# Editing a nanobody against a Corynebacterium MmcQ/YjbR protein

The target is a small Corynebacterium protein from the MmcQ/YjbR family of DNA-binding proteins. The site is mostly helical, with acidic and basic side chains interspersed among exposed hydrophobic ones.

Target sequence: MSLSPSLHSLVRDVALQQANAEEMPFAGTWEAFKVKGKWFALLGMLNGKQILNVKVDPFEGERLRETYRGITPGYHMNKRHWITITEGEDVPAELVKELVVDSYRLVSGL

Starting nanobody: EVQLVESGGGVVQPGGSLRLSCVASRIILGGRSTAWYRQTPGNQRDWLATIFSSGLKLYADSVKGRFTVSRDNAKNTVYLQMNSLRPEDTALYYCRDSQSGYWGQGTLVTVSS

This is the structural model for those sequences.
């Protein structure tokens, strides 16, 4: 049996390592991560599964959505600039980490 | 003001190899994600490969096994090594910095006998 971290645990660890990142509750049971007052990652639940919203380069987002079943247009976010990653699908943990870091950099300008 | 410059394109016979370079100014590529695309006349730009800040690499199925993306941080350059080239690889090749959204101006690759 493999004891893999949950999507939310993985994301929380990566997001909180980013400089000046702030975690806060959002819309009841969701969590948001901000830098410079702007969201770069949101954690929530959809249809019983953990999800992650991150900001993305529109061109990269399009290809990610075509490549991974677990990547869809941003749930309740701008569909061109945000994607949703769903736990338990085909998205590797290494890619999740990279997408959180990329979102942070897009939002922070670093 | 961010500038990306592709180079290394040219004419090559089928089965040949080329290495493309993407050199950046005003940004450091080592901390960012850089992607390669190509475009043929009348079509949208097709994604080929991405190298992330960590060095993680993703490839489109059409080039997997033939193309390799890499980065040399000392030269602030991202490369696309293209092997086993085919006529359908003929295109204008671009790099793109995901954070800034800037494109280079492209370098032409022609694969013909």

Every complex described here is modeled, and every binding outcome is a prediction rather than a measurement. Residues are numbered sequentially along each chain, without an antibody numbering scheme.

At the start, the nanobody's CDR1 hydrogen bonds to target D102 and R105, CDR2 gathers around target L95 and E98, and CDR3 reaches target D57, F59, R105 and L110. Framework residues meet target F59 and R63. Each step edits the best design so far, called the incumbent, and is compared with it.

## Step 1: G31L + S98N + Q99I

G31L + S98N + Q99I is predicted to strengthen binding greatly. In CDR1, L31 keeps glycine's backbone hydrogen bond to target R105 and adds a side chain that rests against it. In CDR3, N98 touches target D57 as serine did. I99 gives up glutamine's hydrogen bond to the target L110 backbone, but extends its packing from target R105 to D102 and L106.

The added nonpolar contact plausibly outweighs the losses, which include framework Y37's contact with target F59, though no single edit can take the credit. All three carry forward.

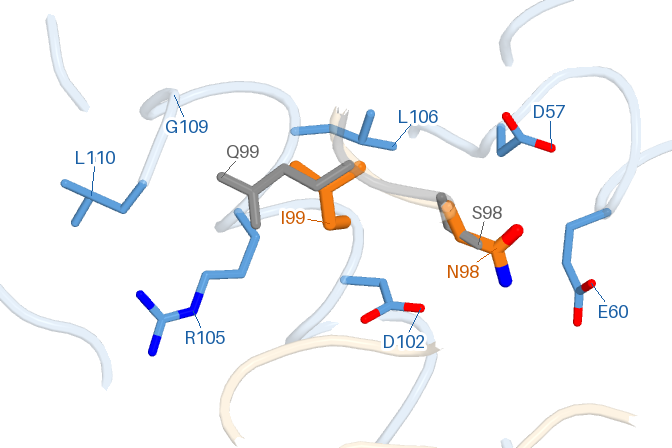
Q99I and S98N near target D57, D102, R105 and L106, with old side chains in gray, new ones in orange and target residues in blue. In every panel, a dashed line is a polar contact in that particular model; the description keeps to bonds found in a majority of the models.

## Step 2: L56H

With L56H, predicted binding weakens sharply, and the incumbent stays. In CDR2, L56 lies against target E94, L95 and E98, whereas the histidine variant cannot be placed reliably on the target. A polar ring is probably a poor substitute for leucine against target L95 and the carbon stems of the glutamates.

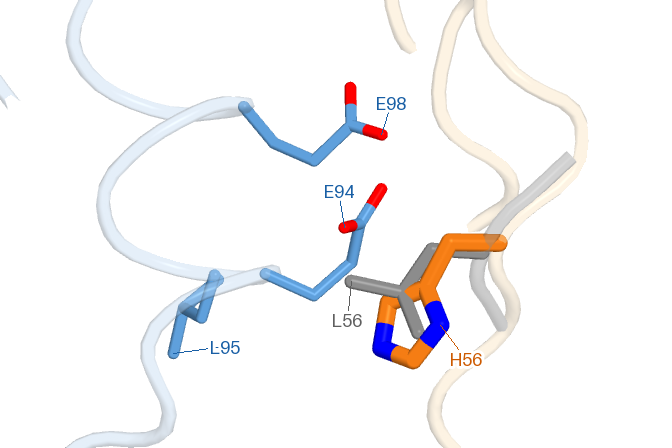
L56H beside target E94, L95 and E98.

## Step 3: R32T + R96L + I99L

R32T + R96L + I99L is predicted to weaken binding greatly and is dropped. In the incumbent, R32 hydrogen bonds to the target L110 backbone, R96 forms a salt bridge with target D57 while leaning on F59, and I99 covers target D102, R105 and L106.

The variant has no dependable pose to inspect. Removing two positive charges beside an acid-rich surface is a plausible cause, but the edits cannot be separated here.

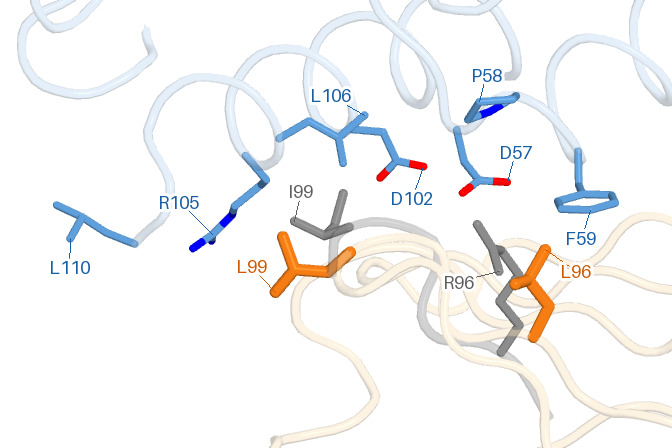
I99L and R96L with target D57, F59, D102, R105 and L106.

## Step 4: F52H + L58I + I99V

The prediction for F52H + L58I + I99V is much weaker binding, so the incumbent stands. In CDR2, H52 retains phenylalanine's contacts with target L95 and E98 and adds a hydrogen bond to the latter, while residue 58 moves from target L95 to T67 and Y68. The shorter V99 no longer reaches target L106.

Binder S33, T50 and S54 lose their hydrogen bonds to target D102, E60 and E98, respectively, and binder R32 comes close to the like charge of target R105. These costs seem to outweigh gains such as binder Y37's return to target F59.

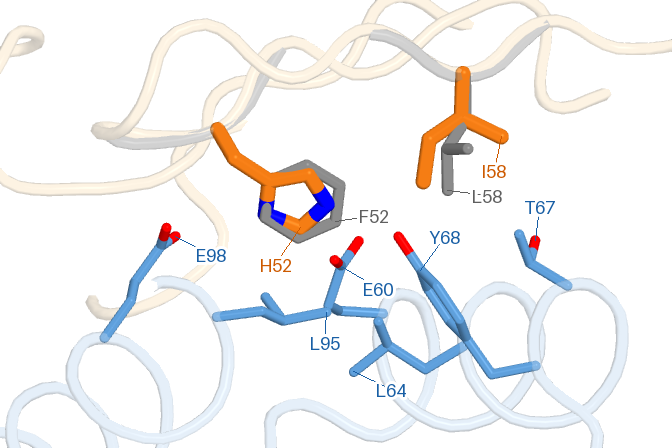
F52H and L58I near target T67, Y68, L95 and E98, with the old binder laid onto the new pose.

## Step 5: R32I

R32I is predicted to weaken binding by a large margin and is not kept. Isoleucine's side chain cannot replace arginine's hydrogen bond to the target L110 backbone, and it only grazes target R105 and L110. Binder I99 also loses contact with target D102. This CDR1 position appears to prefer a long, charged side chain.

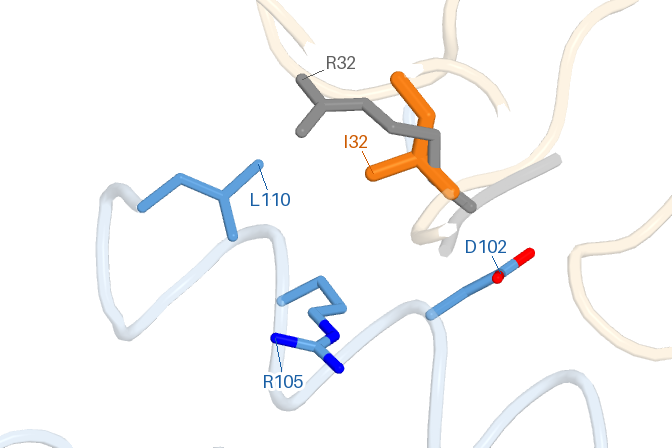
R32I alongside target D102, R105 and L110.

## Step 6: L31Q + N98H + I99R

For L31Q + N98H + I99R, modeled binding weakens severely, leaving the incumbent in place. The edits replace L31's packing against target R105, N98's against target D57, and I99's against target D102, R105 and L106. No trustworthy pose emerges. An arginine at 99 could be repelled by target R105, but that remains a guess.

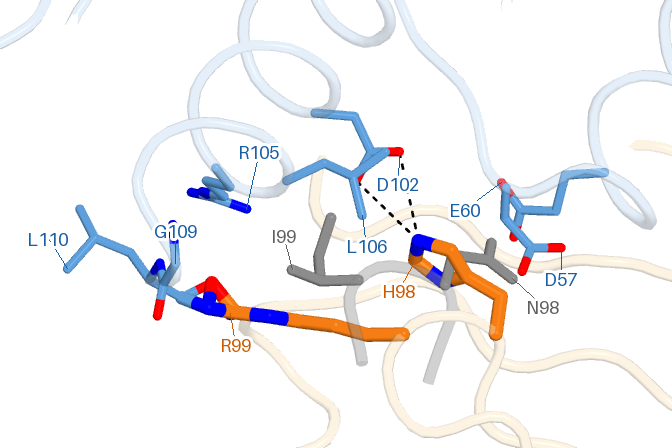
I99R and N98H with target D57, E60, D102, R105 and L106.

## Step 7: N98H

On its own, N98H is predicted to weaken binding, so N98 stays. Histidine keeps the contact with target D57 and also reaches target E60, which loses its hydrogen bond to binder T50. The larger ring may crowd this polar corner. The setback is smaller than in step 6, suggesting that one or both of the other edits added to that loss.

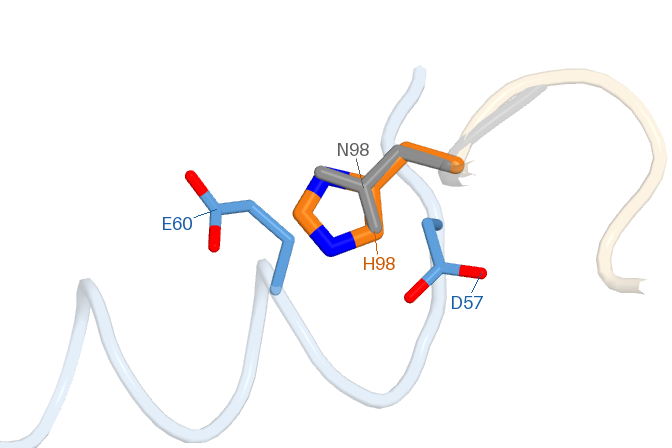
N98H next to target D57 and E60.

## Step 8: S53G

S53G strengthens predicted binding and joins the incumbent. In CDR2, serine hydrogen bonds to target E98, while glycine hardly contacts it, so the contacts do not explain the gain. Glycine may let the loop turn more comfortably while neighboring S54 continues to hold target E98.

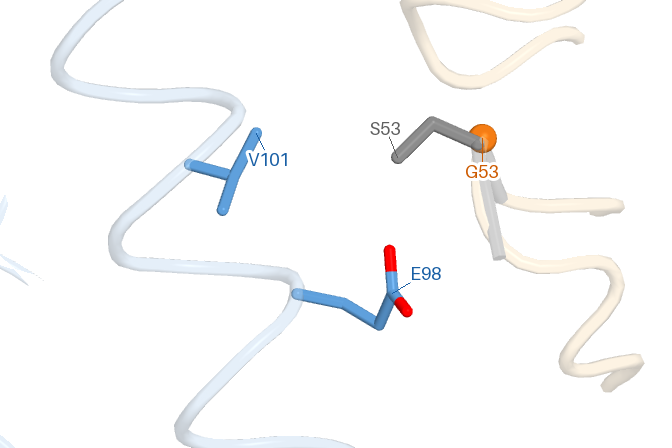
S53G near target E98 and V101.

## Step 9: F52H

F52H alone is predicted to weaken binding and is set aside. Histidine stays against target E98 and gains a hydrogen bond to target D102, but loses phenylalanine's contact with target L95. Binder S33 loses its own bond to target D102, and binder L31 and T50 stop packing against target R105 and E60, although R32 bonds to the target L110 backbone again. As in step 4, the smaller, more polar ring seems to fit at its neighbors' expense.

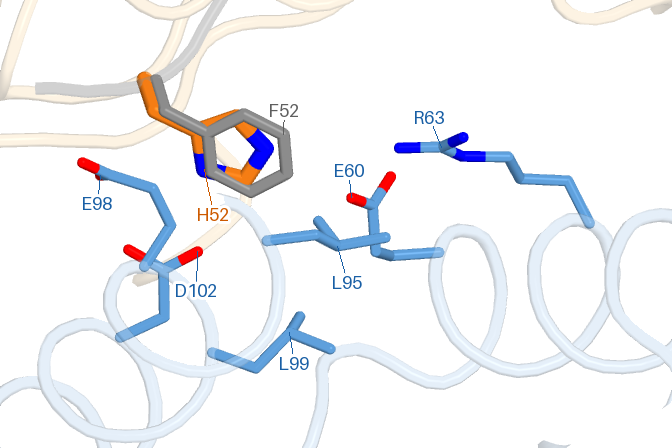
F52H among target E60, L95, E98 and D102.

## Step 10: R32L

Binding is predicted to weaken with R32L, so arginine remains. In this incumbent, R32 only brushes target D102 and L110. Leucine settles against target L110, but binder L31 loses its packing against target R105.

Since there is no steady hydrogen bond to lose this time, that bond cannot be the whole reason both hydrophobic replacements fare worse. Arginine's charge near target D102 may also matter.

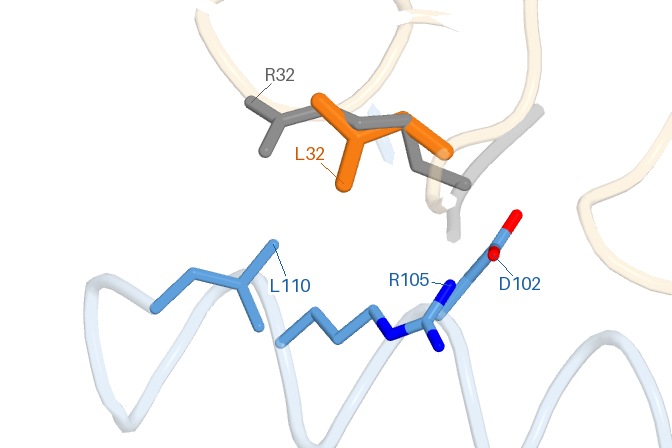
R32L with target D102, R105 and L110.

## Step 11: F52R + S54G + L56V

F52R + S54G + L56V weakens predicted binding greatly, and none of the edits is retained. R52 keeps the packing against target L95 and E98 and forms salt bridges with target E60, E98 and D102. G54 bonds to target E98 through the backbone in place of serine's bond. V56 loses leucine's hold on target E94, L95 and E98 and merely skims target Y68.

Binder S33 switches from target D102 to E60, which binder T50 leaves. The new salt bridges apparently cannot repay the lost packing and the cost of pulling charges out of water, though the blame cannot be assigned to one edit.

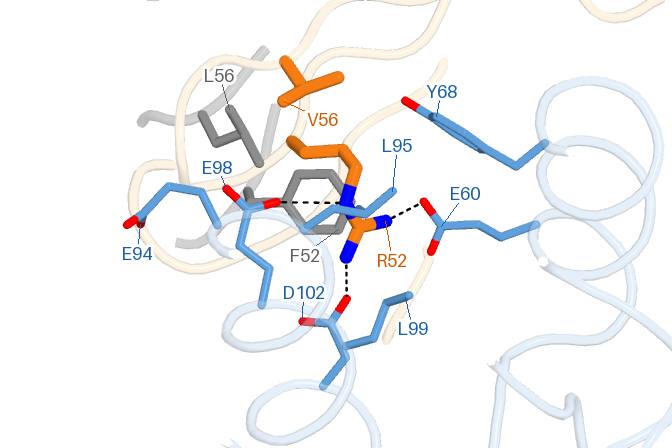
F52R and L56V amid target E60, Y68, L95, E98 and D102.

## Step 12: F52Y

F52Y is predicted to strengthen binding and becomes part of the incumbent. Tyrosine preserves the ring's contacts with target L95 and E98, and its hydroxyl adds hydrogen bonds to target E60 and R63. Binder T50 lets go of target E60, while R32 regains its bond to the target L110 backbone.

The likely advantage is adding polar contacts while keeping the six-membered ring. Unlike the histidine and arginine variants, this one also leaves binder S33 bonded to target D102.

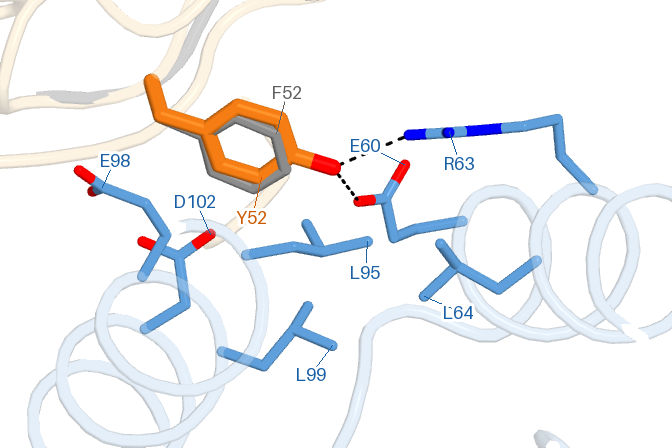
F52Y with target E60, R63, L95 and E98.

## Step 13: T34V

T34V leaves predicted binding about the same and is not adopted. Neither threonine nor the similarly shaped valine makes lasting contact with the target from this CDR1 position, which fits the neutral result.

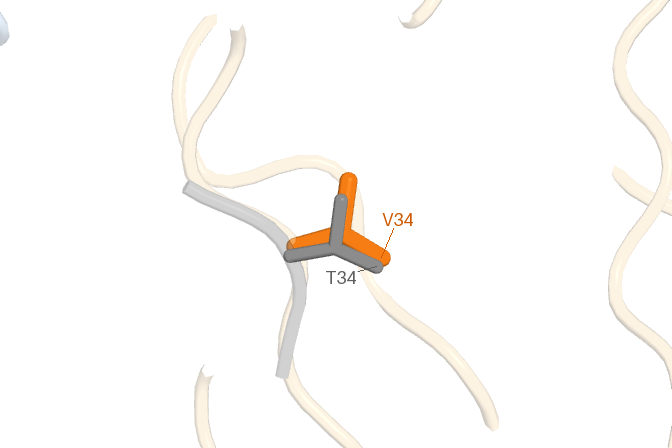
T34V, with no target residue close enough to be drawn.

## Step 14: L31F

With L31F, modeled binding is essentially unchanged, so L31 stays. Phenylalanine keeps the backbone hydrogen bond to target R105 but loses leucine's packing against it. That packing therefore seems dispensable here, a reason for caution in crediting it for step 1.

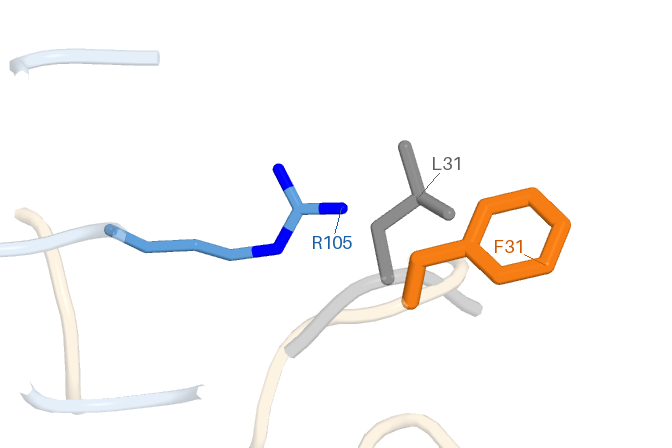
L31F beside target R105.

## Step 15: S33T

S33T is predicted to make little difference to binding, and the incumbent holds. Threonine still hydrogen bonds to target D102, though serine's additional backbone bond is gone, as is binder L31's packing against target R105. The hydroxyl that both residues share may be enough.

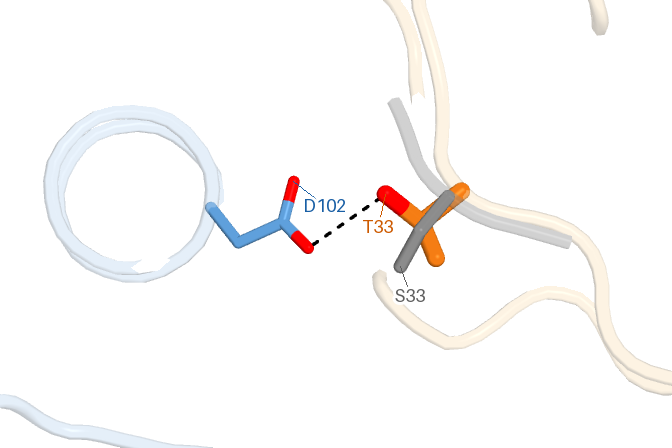
S33T next to target D102.

## Step 16: S54Y

Predicted binding holds level with S54Y, so serine is kept. Tyrosine trades serine's hydrogen bond to target E98 for a backbone bond and lies against target E98 and V101. Binder G53, G55 and L56 also gain backbone bonds to target E98. The extra contacts bring no evident benefit, perhaps because one way of holding the glutamate simply replaces another.

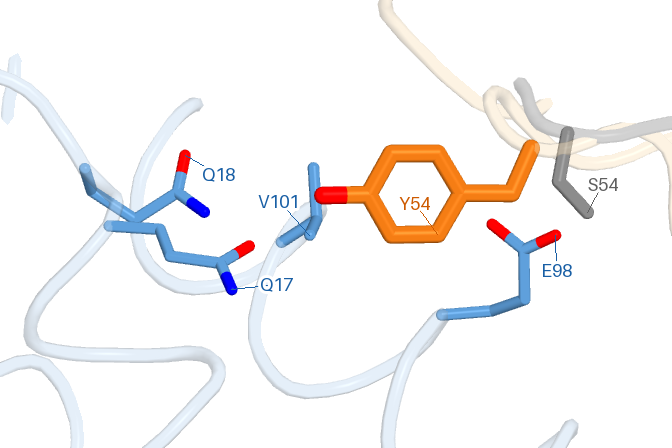
S54Y near target Q17, Q18, E98 and V101.

## The resulting design

The best design carries G31L + F52Y + S53G + S98N + Q99I. Its interface is modeled with confidence, and it is predicted to bind much more strongly than the starting nanobody.

Final sequence: EVQLVESGGGVVQPGGSLRLSCVASRIILGLRSTAWYRQTPGNQRDWLATIYGSGLKLYADSVKGRFTVSRDNAKNTVYLQMNSLRPEDTALYYCRDNISGYWGQGTLVTVSS

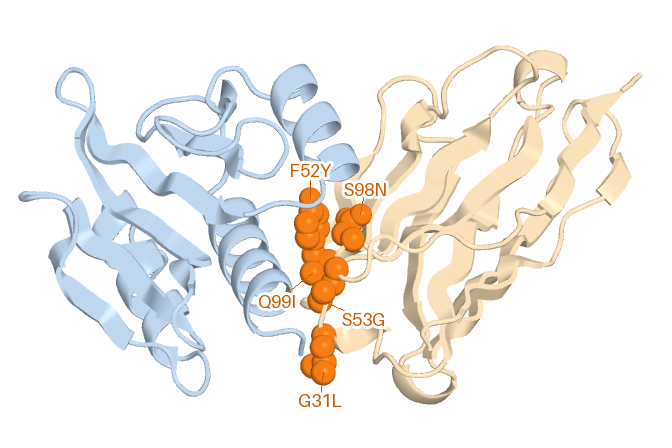
The whole final complex, with the target in pale blue, the binder in pale orange and side chains that differ from the start as orange spheres.

## What this target wants from a binder

In CDR2, the predictions favor nonpolar cover over target L95 from binder Y52, L56 and L58, with the tyrosine hydroxyl reaching target E60 and R63. They prefer glycine to serine at binder position 53, with position 54 bonding to target E98.

In CDR1, they favor arginine at 32 and a small hydroxyl side chain at 33, facing target D102. The preferred CDR3 has R96 and N98 at target D57, and I99 against target D102, R105 and L106, although positions 96 and 99 change only in combination with others. Framework W47 and W103 rest against target R63 and F59 and are untested. Binder positions 31, 34 and 54 allow some variation.

The predictions argue against histidine at binder positions 52, 56 or 98, against aliphatic residues at 32, and against giving up packing around target L95 in return for more hydrogen bonds or salt bridges.